# Side-chain swaps in a minibinder against a SUKH-4 family immunity protein

The target is a SUKH-4 family immunity protein from Oceaniferula marina, possibly a single domain of it: MITPSNLLDGYIQRLVEDLPDDLRGLATELSEVVYYPEAVDWGLEAPPDVWAFLCDVGLPKSCPTMIDLDTDAQDLGNYIRIGSTNYGDSVCIEKSRGAVVYLEYEGYHSRHQINTSPLTFLGSICAYDKSALQATREAIRGIDPDAVSEGRWWHAATL

The starting minibinder has 89 residues: MSEELLRSIDVKLYLDDDDPDRYVIVRVSLYRVGENEYKVVLGRGDSVIVKSEEDANEVVDLFAIYAQILSDFSFALFRYYARVIEERR

A model of the two together, with the target as the first chain:
Amino acid sequence: MITPSNLLDGYIQRLVEDLPDDLRGLATELSEVVYYPEAVDWGLEAPPDVWAFLCDVGLPKSCPTMIDLDTDAQDLGNYIRIGSTNYGDSVCIEKSRGAVVYLEYEGYHSRHQINTSPLTFLGSICAYDKSALQATREAIRGIDPDAVSEGRWWHAATL
Amino acid sequence: MSEELLRSIDVKLYLDDDDPDRYVIVRVSLYRVGENEYKVVLGRGDSVIVKSEEDANEVVDLFAIYAQILSDFSFALFRYYARVIEERR
């Protein structure tokens, strides 16, 4: 059985192995992981293993498709802001559903779902392969089918 | 001290080697934010602080040259160059 830790480790290993020789030092930045030990206090509607995963395994700081996660989470009420997109959208975990969403900067912070849960978000990140976008979409569909519906982040990222 | 915009460039990053219509535009902005303190911002997201204007411009230039190689991880590349330049000096 592939655990979240093994999935993350295998993904980072693939990224580092694929680095050009003159960018070997980038392995440091690509290997950076953000941990959220405070997740137990967020009041998420999520299974207990999601709390343990956020605390003990973490998420990659530099995610594919230009998502960057912050070390300092911010409690916004029903949303915990954990990062941003290159467009300035807030990437959040939604307390009431446990979903990973973004709040659109240009759209008066309208809610758009990225993934059904933080675990399927990690799975989607780790499945992403820019050199094989069709296979990526199918892998994400197997992990979180709603994440690749038309209009979703992972659908646009795998066109 | 308020942030003073010194430089802004747009970098076109292709998402697909075979499709010239699939790209994003990423803006890199350089601000003076204090004495010997410059902020380089990638898009509307991540930023790094650099101690001199010359070094900050070098981060911008290196990003523009190399971003296409690792376009999906532009934030990681951005922080890498800031670190390398700081460690060199």

The site on the target includes a helical region with Y11, L15, L26, E29 and L30, and a stretch from K61 to D70 that runs from loop into strand. Loops carrying N86, Y87, E106 and K130 complete much of the surface.

All structures and binding effects here come from computation, with no measurement behind them. Each design is compared with the baseline, the best sequence up to that point, and every swap is in the binder. The first baseline is the starting sequence, which the model cannot place on the target with confidence.

## Design 1: L70R/F73H

With L70R/F73H, the binder is more likely to bind, by the model. Both positions lie in the loop between its two helices, and a confident pose now appears. H73 hydrogen-bonds to the target's Y11 and S62, including the S62 backbone, and packs against L15, L30 and C63. R70 only grazes the target's L15, L19, L26 and L30.

Histidine offers a flat ring with polar nitrogens, which plausibly suits a greasy pocket containing hydroxyl groups. Phenylalanine can make no such hydrogen bonds. The swaps arrive together, so neither can take sole credit, and both enter the baseline.

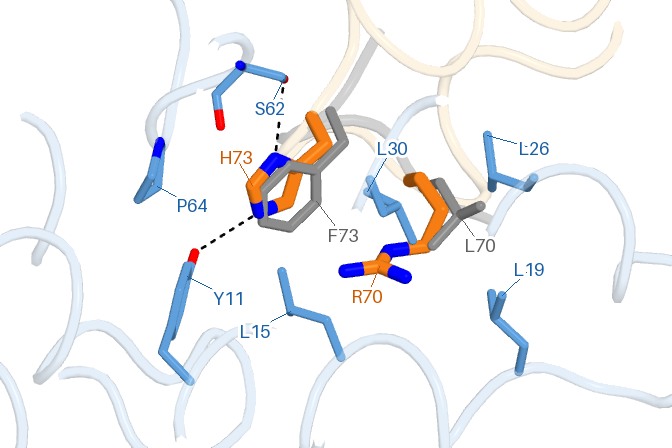
L70R/F73H near the target's Y11, L15, L26, L30 and S62, with old side chains gray, new ones orange and target residues blue. Only one of the repeated predictions is pictured each time, with dashes for its possible hydrogen bonds; the discussion ignores those that don't recur across predictions.

## Design 2: R79W

R79W is predicted to diminish binding sharply. In the baseline, R79 on the binder's second helix forms a salt bridge with the target's D68 and lies against K61 despite their like charges. With tryptophan there is no reliable pose. A rigid, neutral ring probably fits poorly among these charged groups, and R79 stays.

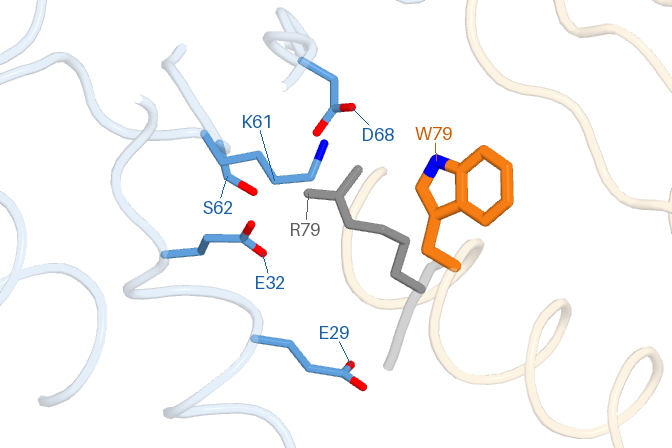
R79W beside the target's E29, E32, K61 and D68.

## Design 3: F75L

F75L is predicted to be harmless, though no help. F75, on the second helix, rests against the target's M66, I67, D68 and N86. Leucine reaches only D68, while the binder's H73 adds packing with the target's S62. The broad contact of the ring appears dispensable, but with nothing gained the baseline keeps F75.

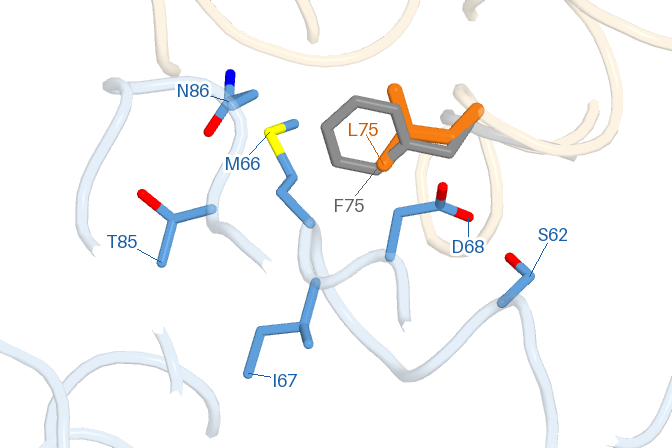
F75L with the target's M66, I67, D68 and N86.

## Design 4: R22N/A76R

Computed binding goes far down with R22N/A76R. The binder's loop residue R22 packs on the target's last residue, L159, and hydrogen-bonds to its backbone. A76, on the second helix, sits against the target's E29. After the swaps, the model finds no dependable placement.

Asparagine may be too short to reach L159, or arginine too large for the space alanine fills, even with an acid nearby. This design cannot separate the two, and both swaps are dropped.

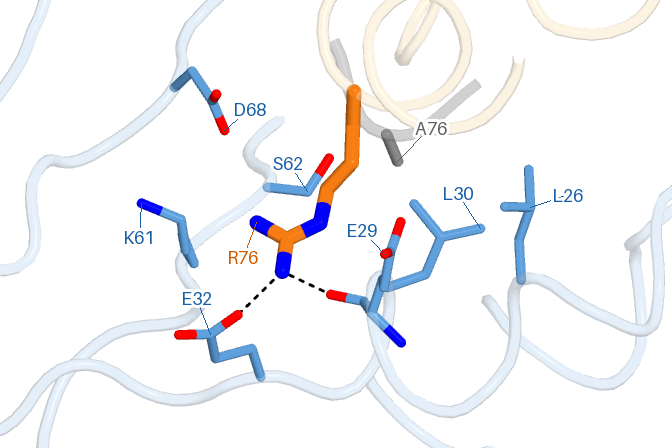
A76R among the target's L26, E29, L30, K61 and D68.

## Design 5: R83M

The predicted effect of R83M is negative. From the second helix, R83 pairs with the target's E29, hydrogen-bonds to the G25 backbone and packs on T28. With methionine the pose becomes uncertain. This side chain is also long and flexible but lacks a charge and a hydrogen-bond donor, which suggests that the polar tip of arginine matters. R83 is retained.

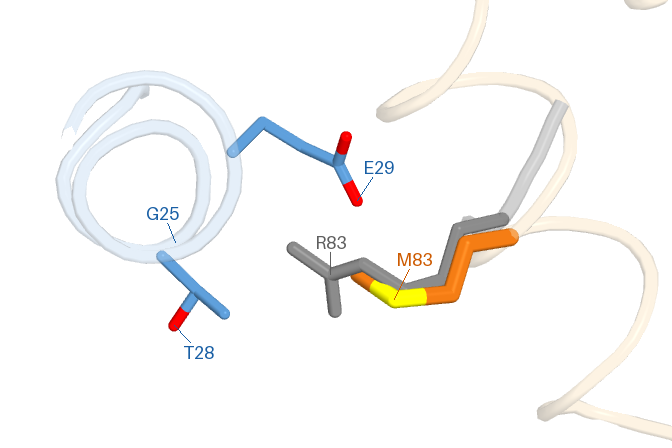
R83M next to the target's G25, T28 and E29.

## Design 6: H73Y

H73Y leaves the binder less likely to bind, by the model. The baseline histidine bonds to the target's Y11 and S62 while nestling against L15, L30 and C63, whereas tyrosine gives no confident pose. Its ring is larger and its polar group lies farther out, so it probably cannot satisfy the same partners in the same space. The baseline keeps H73.

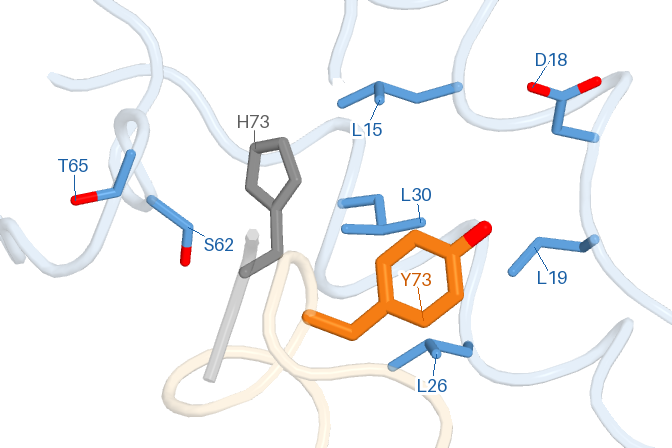
H73Y with the target's L15, D18, L19, L30 and S62.

## Design 7: D46K

D46K is predicted to boost binding greatly. D46, on the binder's fourth strand, holds a negative charge close to the target's D68. Lysine forms salt bridges with the target's D68 and D70, packs on D68, and hydrogen-bonds to the D68 backbone and to S84. Farther away, the binder's D16 gains packing on the target's L133, and its D17 on K130 and S131.

The likely explanation is that one swap both removes a repulsion and adds an attraction at an acidic patch. K46 joins the baseline.

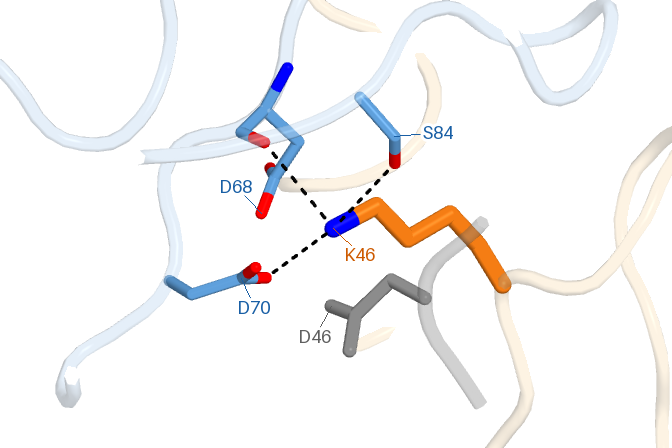
D46K facing the target's D68, D70 and S84.

## Design 8: R44K/H73Q

For R44K/H73Q, computed binding goes down. At binder loop position 44, lysine preserves the backbone hydrogen bond with the target's N86, the packing on Y87 and the salt bridge with E106, but loses Y105. Q73 still hydrogen-bonds to the target's Y11 and S62, yet gives up the S62 backbone bond and the packing on L15, C63 and P64.

Elsewhere, the binder's D17 stops packing on the target's K130 and S131, and its Y66 loses a hydrogen bond to D22. A less well filled pocket at 73 is a reasonable suspect, but neither swap is isolated. Neither is carried forward.

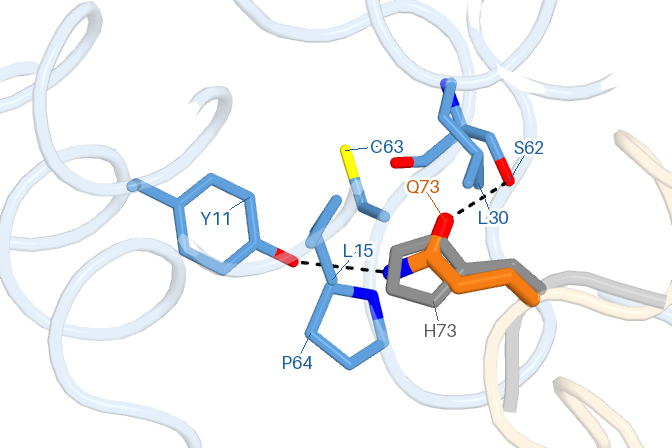
H73Q near the target's Y11, L15, L30, S62, C63 and P64.

## Design 9: D17P

D17P is predicted to be very harmful. The binder's loop residue D17 meets the target's K130 through a salt bridge and a backbone hydrogen bond, and packs on K130 and S131. Proline makes no lasting contact, and the neighboring D16 comes off the target's L133. Other contacts are reshuffled around the target's M66.

Proline has no charge and no backbone NH, and it restricts the shape of a loop. Any of these could explain the drop. D17 remains.

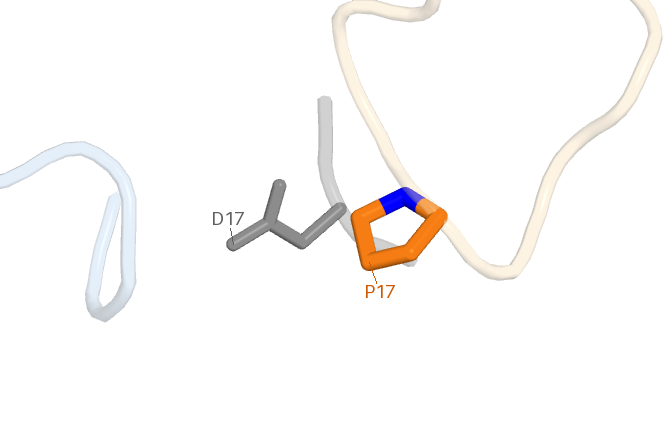
D17P with the old binder laid onto the new pose, and no target residue close enough to be drawn.

## Design 10: Y80W

Y80W has a negative predicted effect. On the second helix, tryptophan covers the same target residues as tyrosine: L23, G25, L26 and E29. The losses appear elsewhere, as the binder's Y66 leaves the target's D22 and L23, and its D72 leaves K130. The larger ring may nudge the binder out of position without reaching anything new. The baseline keeps Y80.

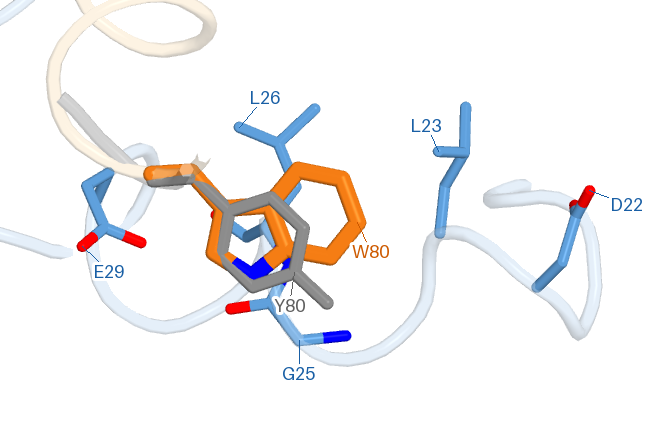
Y80W against the target's L23, G25, L26 and E29.

## Design 11: D17P/H73N

By the model, D17P/H73N is much less likely to bind than the baseline. P17 again loses hold of the target's K130 and S131. N73 keeps the hydrogen bonds to the target's Y11 and S62 and the packing on L30, but no longer touches L15, C63 or P64.

D17P alone already gives a large predicted loss, so this result says little about asparagine. Both swaps are discarded.

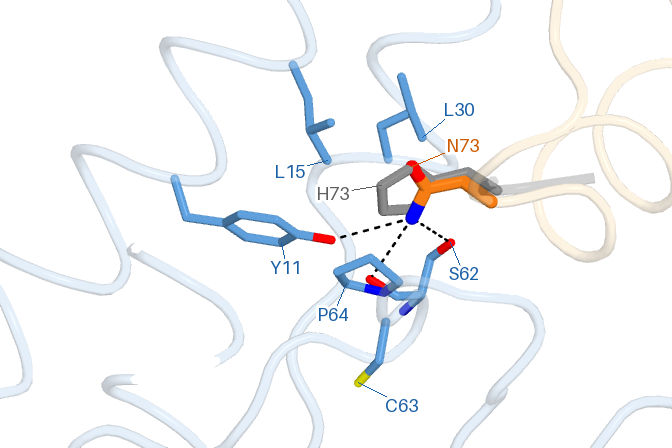
H73N with the target's Y11, L15, L30, S62, C63 and P64.

## Design 12: Y81L

Computed binding goes up with Y81L. Y81, on the second helix, only brushes the target's L23, and leucine has no persistent target contact. The binder's R79 gains a salt bridge with the target's E32, while its D72 loses packing on P64.

The contacts at 81 do not explain the gain. Leucine favors helices and might help the binder's own packing, but that is conjecture. L81 goes into the baseline.

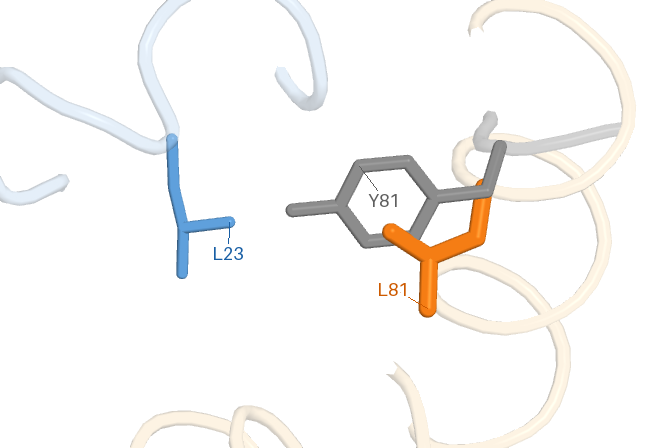
Y81L near the target's L23.

## Design 13: L13Y

L13Y is predicted to diminish binding. L13, on the binder's first strand, packs against the target's M66, and so does tyrosine. The contacts therefore give no clear reason, although the bigger, more polar ring may fit less well. L13 stays.

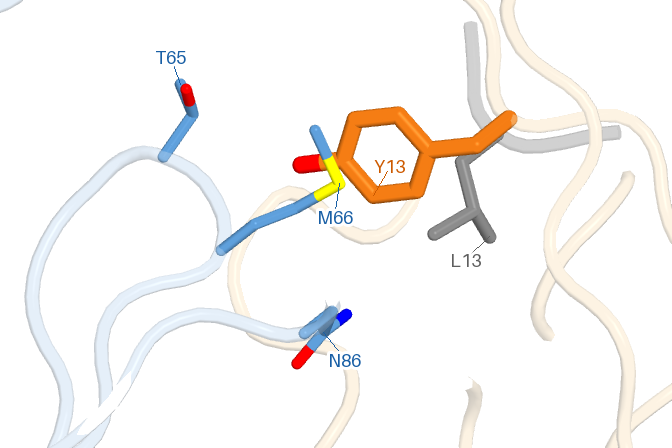
L13Y beside the target's T65, M66 and N86.

## Design 14: L13I

L13I is predicted to be harmful. Isoleucine matches leucine in size but branches closer to the backbone, and it fails to hold contact with the target's M66. Together with the tyrosine result, this suggests that shape matters here beyond simple hydrophobicity. The baseline is unchanged.

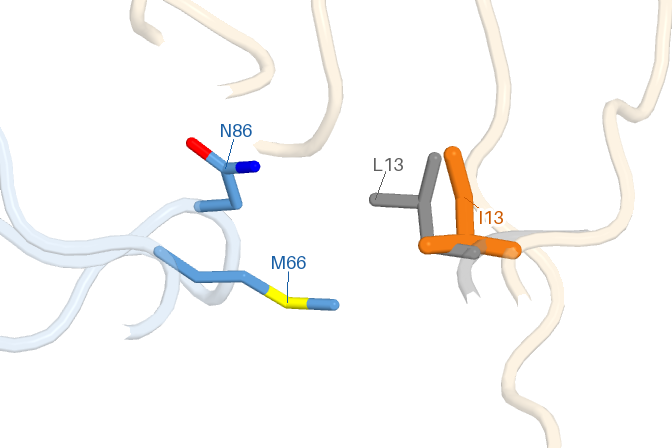
L13I with the target's M66 and N86.

## Design 15: Y80Q

Y80Q makes binding less likely, by the model. Glutamine still packs on the target's G25 and L26 but loses E29. The binder's R79 switches its salt bridge from the target's E32 to E29, and its L77 picks up L23. Hydrogen bonds from binder S74 to target N86 and from binder R83 to the G25 backbone disappear.

Since both a larger ring and a slimmer polar chain do worse, tyrosine seems well matched to this surface. Y80 is kept.

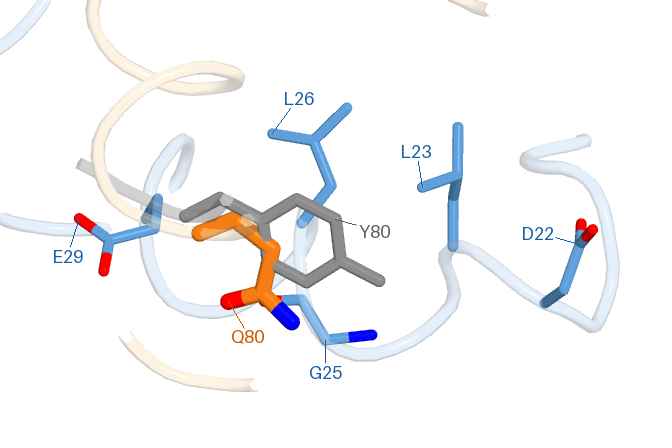
Y80Q alongside the target's L23, G25, L26 and E29.

## Design 16: R44Y

R44Y leaves computed binding about the same. Tyrosine packs on the target's Y87 and G88, giving up the salt bridge with E106, the packing on Y105 and the backbone bond with N86. Contacts shift elsewhere too: the binder's F75 gains the target's M66 and N86, L13 loses M66, and H73 loses its bond to Y11.

The new packing may offset these losses, and the E106 salt bridge appears optional. The baseline keeps R44.

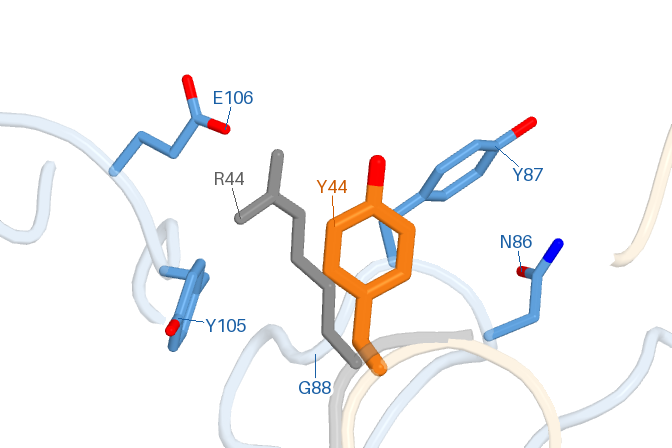
R44Y with the target's N86, Y87, G88, Y105 and E106.

## The resulting binder

The best overall is design 12, which carries D46K/L70R/F73H/Y81L: MSEELLRSIDVKLYLDDDDPDRYVIVRVSLYRVGENEYKVVLGRGKSVIVKSEEDANEVVDLFAIYAQIRSDHSFALFRYLARVIEERR

It has a confident predicted interface and is far more likely to bind than the starting sequence, by the model.

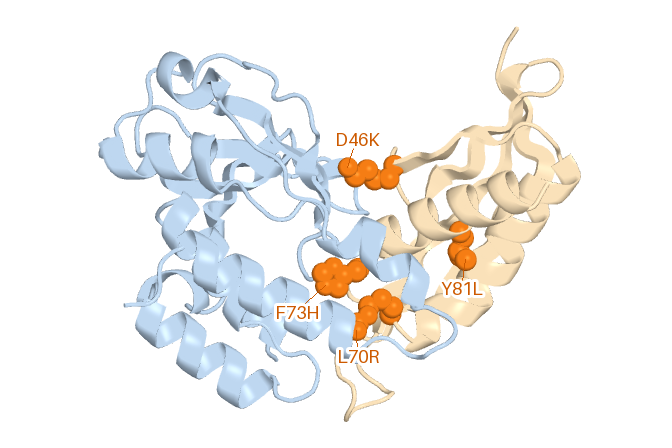
The whole final complex, with the target pale blue, the binder pale orange and the side chains that differ from the start as orange spheres.

## What this target wants from a binder

The predictions favor charge matching across the site. Lysine at binder position 46 faces the target's D68 and D70, and gives the clearest single gain. Arginine at 79 pairs with the target's E32 and D68, arginine at 83 with E29, and aspartate at 17 with K130.

They also favor closely fitted side chains. Histidine at binder position 73 combines hydrogen bonds to the target's Y11 and S62 with packing on L15 and L30. Tyrosine is preferred at 80, over the target's G25 and L26, and leucine at 13, against M66. Leucine does better than tyrosine at 81, for unclear reasons. Positions 44 and 75 tolerate tyrosine and leucine respectively, while R70, R22 and A76 are never tested singly.

The predictions argue against an acid at 46, proline at 17, neutral hydrophobic replacements at 79 or 83, and larger rings at 73 or 80. Tyrosine or isoleucine at 13, glutamine at 80 and the R22N/A76R pair are also disfavored.